Tuning a minibinder against bacterial HU-beta

The surface this binder covers on HU-beta, a bacterial DNA-binding protein, is made of helices, strands and the loops beside them. It offers a run of aliphatic side chains, a phenylalanine, a histidine, some accessible backbone and several charged groups. The binder is a helical miniprotein of 76 residues that meets the target with its first and third helices.

Target sequence: MNKSELITAIAERSELTKADAGRALDALMEIVKDRLKHNEDVALVGFGTFTARKRAARTGRNPRTNEEIKINASNVPAFKAGKALKDHLN

Starting binder sequence: MSERLKEYRKLLKGLAGIFSIIYEKLGITKKDLDEIMERVLKRVPEKTTVKELVMDMIAEVNKKVKEKEKEKAANQ

Predicted starting complex, target first:
């Protein structure tokens, strides 16, 4: 299911236009992104938890030039499925 | 109804649609989601942000899921 198909399903379920359904989906996604950016989880009980893990910045050296190479820190998004969701899938 | 409240109602209707998909097989009904939406709307004071609204809706859905789980356990 792509984003367009998801918006259509939301519009049908919510009795909204596709435009309004799309805005609701975008708002949810933006709030999730904002919380993950600040290392705050978004938990959906019985379904799962959106979380982020930080990967530390690292350095290495180019053996030919002995020049330091920076590997930037990053946030790695993750989704931890809830037990009920895992049981349903299996 | 203010223009802001009209926009928030549309937002919450959309969120209810999203959560109806997510929770379709976990015992959350459309009636449950409609009741949650109305409770969240009643709590919209003059200063509510979109972030607060979305998080309040999520919190209410989470509470309802926990209630359903407790009811199931109590009936065992």

All structures and binding effects here are predictions, and none is measured. Each mutant is built on the best design so far, the incumbent, and compared with it. Mutations always refer to binder residues.

1. Lys25Tyr, in helix 1, outperforms the starting design in silico. The lysine rests against target His88 alone. The tyrosine keeps that contact, extends onto target Ala84 and Leu85, and hydrogen bonds to the target backbone at Gly46 and Leu85. A broad, rigid ring probably covers this partly nonpolar patch better than a flexible, charged chain does. This mutant becomes the incumbent.

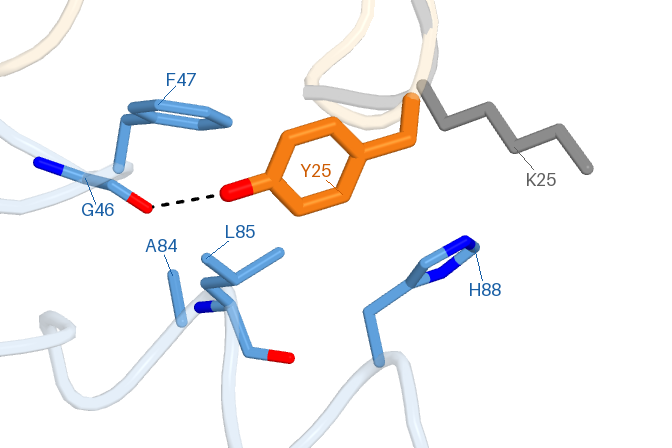
Lys25Tyr beside target Gly46, Phe47, Ala84, Leu85 and His88, with the old side chain in gray, the new one in orange and target residues in blue. Only one of the repeated predictions is pictured each time, with dashes for its possible hydrogen bonds; only those that persist from model to model count as bonds in the text.

2. Tyr23Phe, Tyr25Ile and Val65Ile together are computed to be unfavorable. Lacking a hydroxyl, binder Phe23 still lies against target Leu44 and Phe47 but loses the hydrogen bonds to the backbone of target Leu44 and Val45. Binder Ile25 gives up the tyrosine's hydrogen bonds and its contact with target Ala84, while position 65 stays on target Val45. Losing either tyrosine could explain the decline, and the incumbent keeps both.

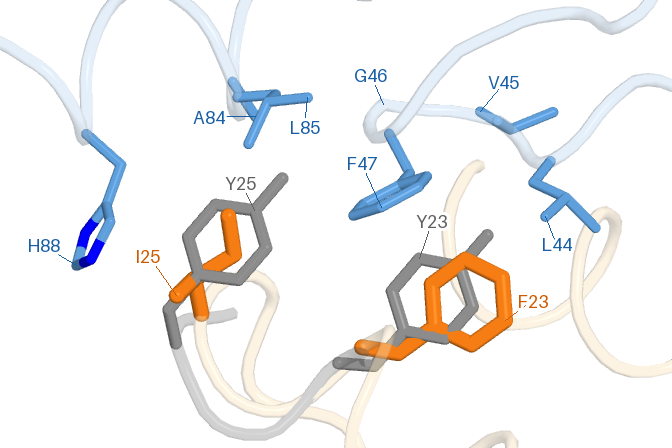
Tyr25Ile and Tyr23Phe with target Leu44 through Phe47, Ala84, Leu85 and His88.

3. Lys30Leu, in helix 2, performs about like the incumbent in silico. The lysine has no stable contact with the target, and the leucine only grazes target Arg13. The added hydrophobic surface seems to find little to bury itself against, and the mutation is not kept.

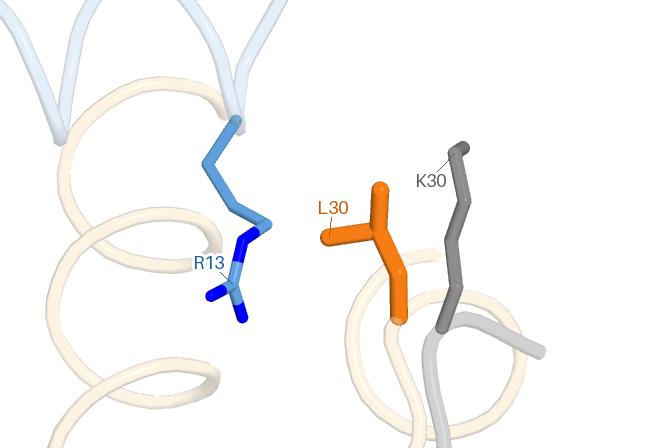
Lys30Leu near target Arg13.

4. With Asp34Asn, the design is about as likely to bind as before, by the model. Neither side chain at this helix 2 position engages the target, which may be why removing the charge matters so little. The binder retains its aspartate.

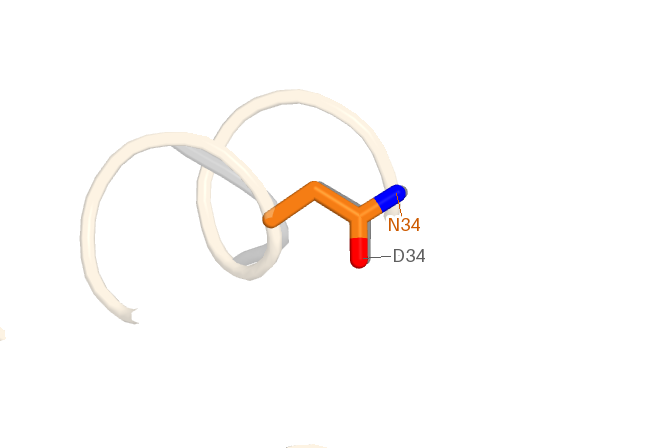
Asp34Asn, with no target residue close enough to be drawn.

5. Asp32Glu is computed to be neutral. This helix 2 side chain keeps its charge and grows by one methylene, still without settling on the target. Binder Lys13 gains a backbone hydrogen bond with target Ser14 elsewhere, but no net benefit follows and the incumbent stands.

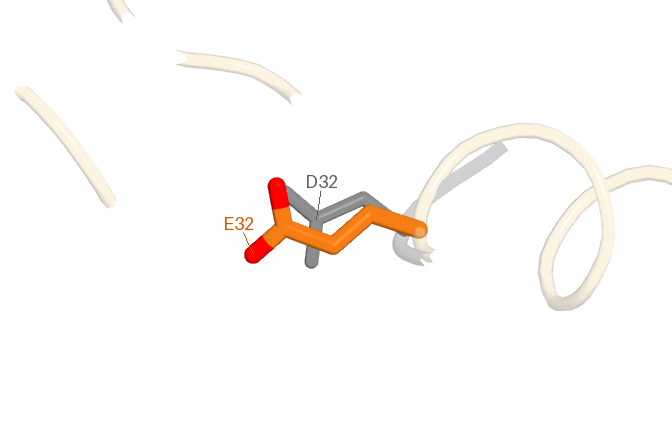
Asp32Glu, with no target residue within drawing range.

6. The combination of Leu15Ile, Tyr25Asp and Lys63Ala underperforms in silico and is set aside. Binder Ile15 sits more snugly on target Ala24 than the leucine does, and position 63 stays off the target. Binder Asp25 hydrogen bonds to target His88 but loses the ring's packing and its bonds to the target backbone. A short carboxylate, costly to strip of water, is a plausible liability on this patch, though it is not tested alone.

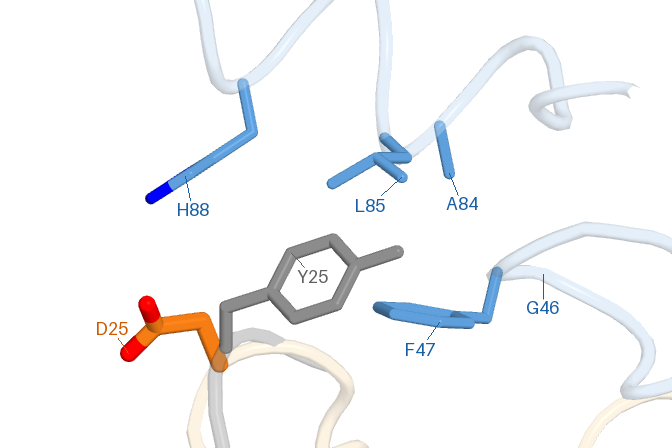
Tyr25Asp with target Gly46, Phe47, Ala84, Leu85 and His88.

7. Asn62Asp, in helix 3, makes the design less likely to bind, by the model. The asparagine hydrogen bonds to the backbone of target Ala43 and Val45, whereas the aspartate keeps only the Val45 bond. An amide can both donate and accept hydrogen bonds, while a carboxylate only accepts, so the missing donor is a likely cause. Binder Tyr23 also loses its hold on target Leu44, and binder Met55 its contact with target Ile31. The asparagine stays.

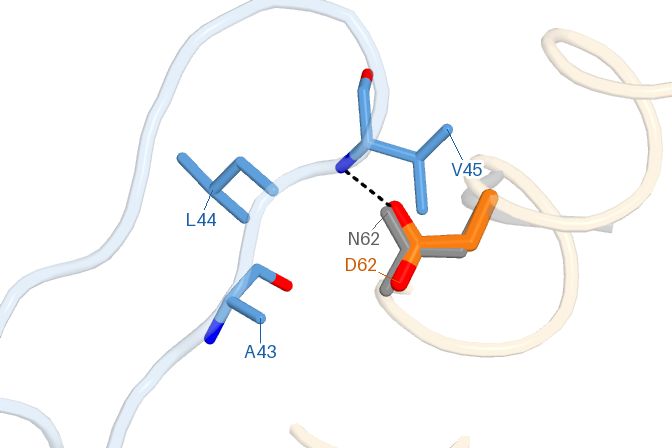
Asn62Asp alongside target Ala43, Leu44 and Val45.

8. A mutant carrying Lys6Arg, Tyr25Gly and Lys51Glu underperforms the incumbent in silico. Position 6 has no lasting target contact either way. Binder Glu51 remains on target Ile31 and trades the lysine's salt bridge with target Asp34 for one with target Arg35. Binder Gly25 merely brushes target His88. Losing the ring, along with glycine's tendency to loosen a helix, is the likeliest explanation, but the effects cannot be separated. None is carried forward.

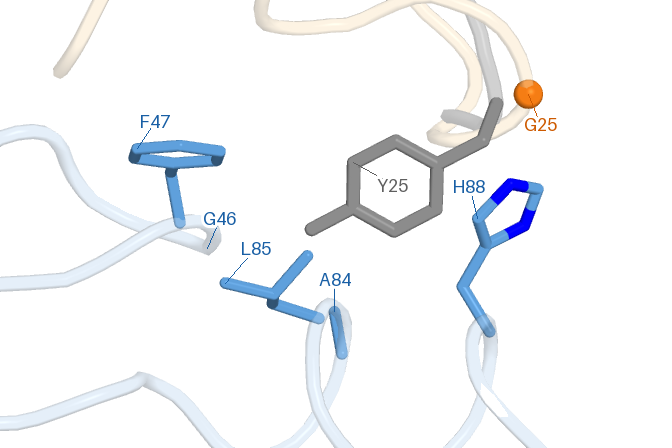
Tyr25Gly with target Gly46, Phe47, Ala84, Leu85 and His88.

9. Lys42Ser, Lys47Asp and Asn62Asp are computed to be unfavorable as a set, so the incumbent holds. Binder positions 42, in helix 2, and 47, in a loop, do not engage the target. Binder Asp62 again lacks the bond to target Ala43, and binder Tyr23 again lets go of target Leu44. Since Asn62Asp alone produces the same pattern, it is probably enough to explain this result.

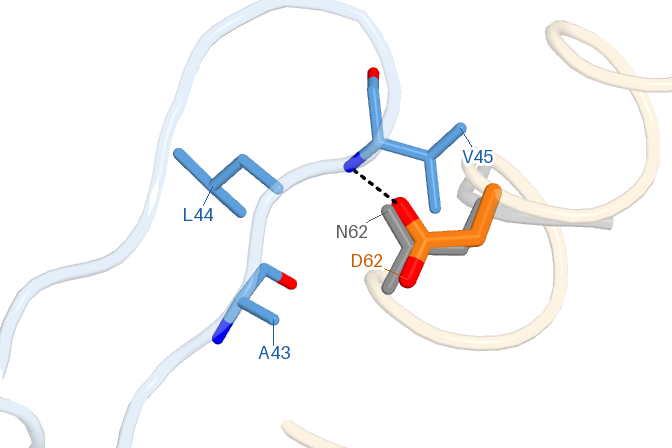
Asn62Asp with target Ala43, Leu44 and Val45.

10. Ile22Val, in helix 1, comes out level in silico and is not adopted. Valine is one carbon smaller but still reaches target Phe47, so either branched side chain appears adequate. Binder Tyr25 loses its hydrogen bond to target Leu85 at no evident cost, a hint that this bond contributes little.

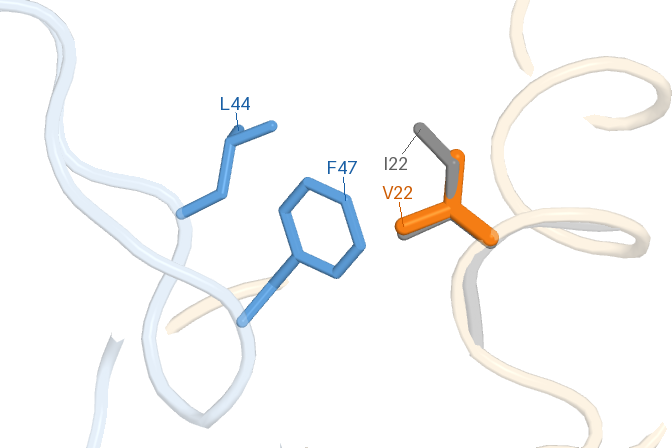
Ile22Val next to target Leu44 and Phe47.

11. The Leu11Gln mutant is less likely to bind, by the model. The leucine in helix 1 sits on target Ala24, while the glutamine only skims target Arg23, Ala24 and Ala27. Binder Met55 also loses contact with target Ile31, although binder Leu15 gains packing on target Leu28. The alanine methyl groups presumably suit a hydrocarbon partner better than a polar amide, and the leucine is retained.

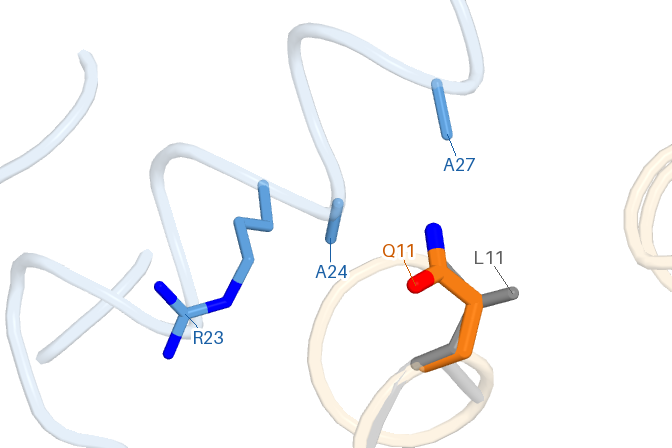
Leu11Gln facing target Arg23, Ala24 and Ala27.

12. Lys51His, in helix 3, is computed to make no clear difference. The histidine stays against target Ile31 and adds contact with target Arg35, but the salt bridge to target Asp34 is gone. Either that bridge is worth little or the new packing makes up for it. The incumbent keeps its lysine.

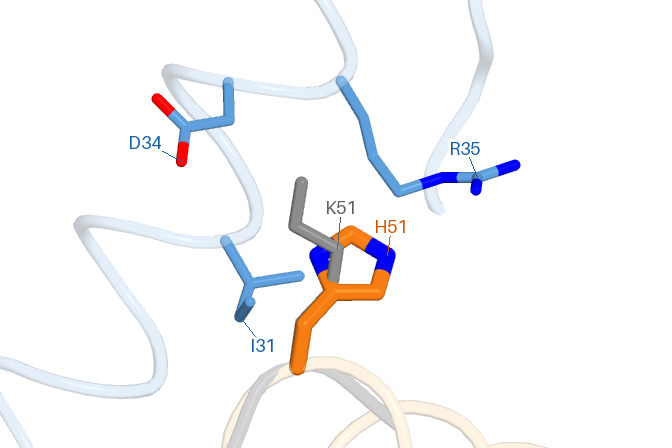
Lys51His with target Ile31, Asp34 and Arg35.

13. Tyr25Phe, Glu52Asp and Lys66Glu together roughly match the incumbent in silico and are not kept. Position 52 is off the target, and binder Glu66 has a lighter touch on target Val45 than the lysine does. Binder Phe25 covers target Ala84, Leu85 and His88 without the tyrosine's hydrogen bonds. Unless the other mutations conceal a loss, this suggests that the ring supplies most of the benefit at position 25.

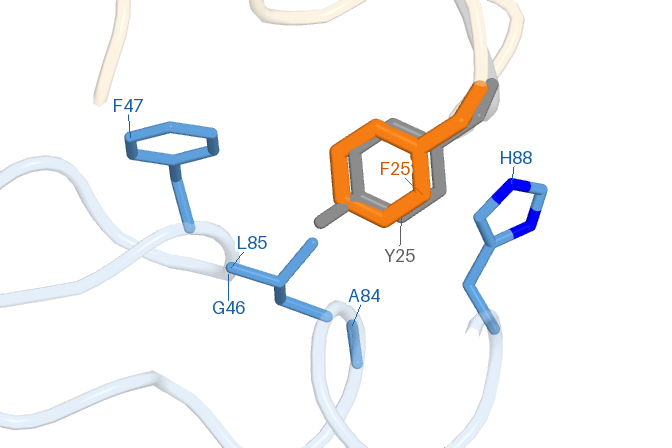
Tyr25Phe with target Gly46, Phe47, Ala84, Leu85 and His88.

14. Combining Leu11Gln, Glu24Trp and Met55Arg is computed to be unfavorable. Binder Gln11 again makes only glancing contacts. Binder Trp24 lies against target His88 in place of the glutamate's salt bridge with target Arg13, and binder Arg55 loses the methionine's packing on target Ile31 and Arg35, perhaps through repulsion between the arginines. Leu11Gln is already unfavorable alone, so the cost of the other two is uncertain. The incumbent is unchanged.

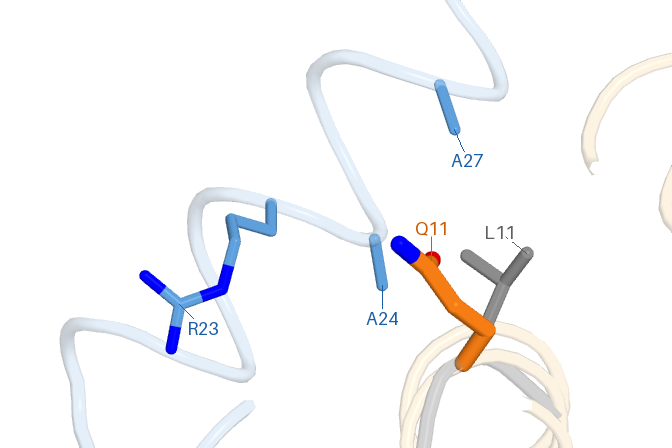
Leu11Gln with target Arg23, Ala24 and Ala27.

15. Leu5Gln, Ile36Val and Pro45Asp together outperform the incumbent in silico. They lie in helix 1, helix 2 and a loop, respectively, and none holds a target contact before or after. Elsewhere, binder Lys13 gains a backbone hydrogen bond with target Ser14, and binder Val54 reaches target Leu28. Binder Ser20 exchanges a backbone hydrogen bond with target Arg13 for packing, and binder Ile58 leaves target Leu44. These mixed shifts do not clearly explain the gain, which may reflect a subtle adjustment of the binder's fold. All three mutations pass into the new incumbent.

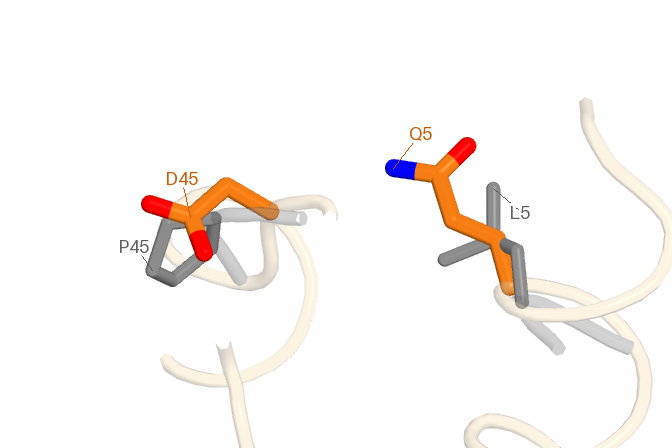
Leu5Gln and Pro45Asp, with no target residue near enough to be drawn.

16. With Gly14Ser, Val65Tyr and Lys66Ile, the design is far less likely to bind, by the model. Binder Gly14 already lies close to target Ile10, Ser14, Leu16 and Ala24, and the new serine also brushes target Asp20 and Ala21, so even a small side chain may crowd this spot. Binder Tyr65 spreads from target Val45 onto Gly46, while binder Tyr25 loses its hydrogen bond to that glycine. Binder Ile66 scarcely reaches target Val45. Crowding at either site could contribute, and the whole set is dropped.

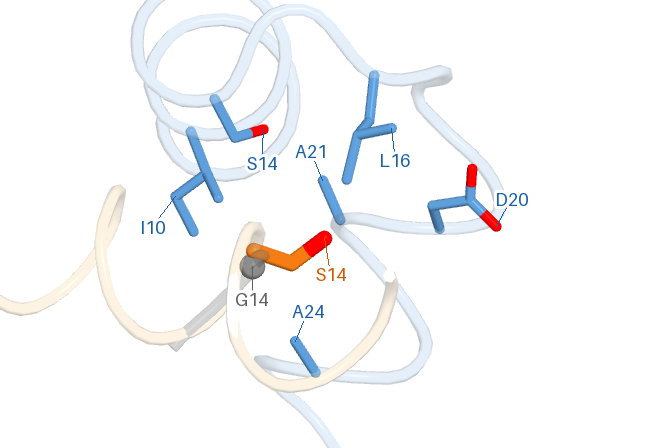
Gly14Ser among target Ile10, Ser14, Leu16, Asp20, Ala21 and Ala24.

17. The mutant with Tyr25Pro, Lys51Glu and Met55Leu underperforms by a wide margin in silico and is discarded. Binder Leu55 preserves the contacts with target Ile31 and Arg35, while binder Glu51 stays on target Ile31 with no salt bridge. Binder Pro25 touches only target His88. Proline both removes the aromatic ring and lacks the backbone NH used in helical hydrogen bonding, which makes it the leading suspect, although its effect is not isolated.

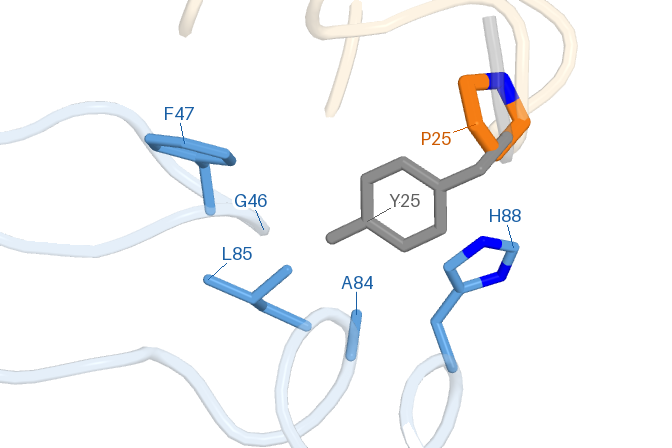
Tyr25Pro with target Gly46, Phe47, Ala84, Leu85 and His88.

The best design overall is mutant 15, which carries Leu5Gln, Lys25Tyr, Ile36Val and Pro45Asp. It far outperforms the starting design in silico, and its interface is predicted with confidence.

Final binder sequence: MSERQKEYRKLLKGLAGIFSIIYEYLGITKKDLDEVMERVLKRVDEKTTVKELVMDMIAEVNKKVKEKEKEKAANQ

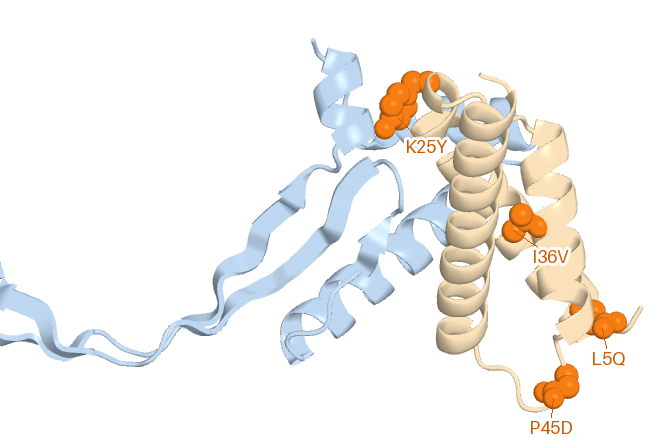
The final complex, with the target in pale blue, the binder in pale orange and the side chains that differ from the start as orange spheres.

Against this target, the predictions favor an aromatic ring at binder position 25, covering target Ala84, Leu85 and His88. Tyrosine is the only individually demonstrated gain, and phenylalanine appears to serve about as well. They also favor a nonpolar side chain such as leucine at position 11 over target Ala24, and an asparagine at 62 that can pair with the backbone of target Ala43 and Val45. Binder Tyr23 bonds to the same stretch of backbone and seems worth keeping, though it is never changed alone.

The rest of the modelled interface leans on hydrophobic binder residues: Ile18 and Ile21 against the target's helices, Phe19 on target Leu44, isoleucine or valine at 22 on target Phe47, and Val54 and Met55 around target Ile31. Binder Ser20 and Glu24 give target Arg13 polar partners, and position 51 accepts lysine or histidine. Single changes at 30, 32 and 34 do little, yet the joint gain from 5, 36 and 45 shows that positions outside the interface can matter.

The clearest things to avoid, by the model, are aspartate at 62 and glutamine at 11. On the weaker evidence of combined mutations, the predictions also disfavor nonaromatic replacements at 25, and suggest caution about enlarging binder Gly14, adding a bulky ring at 65 or putting a positive charge at 55.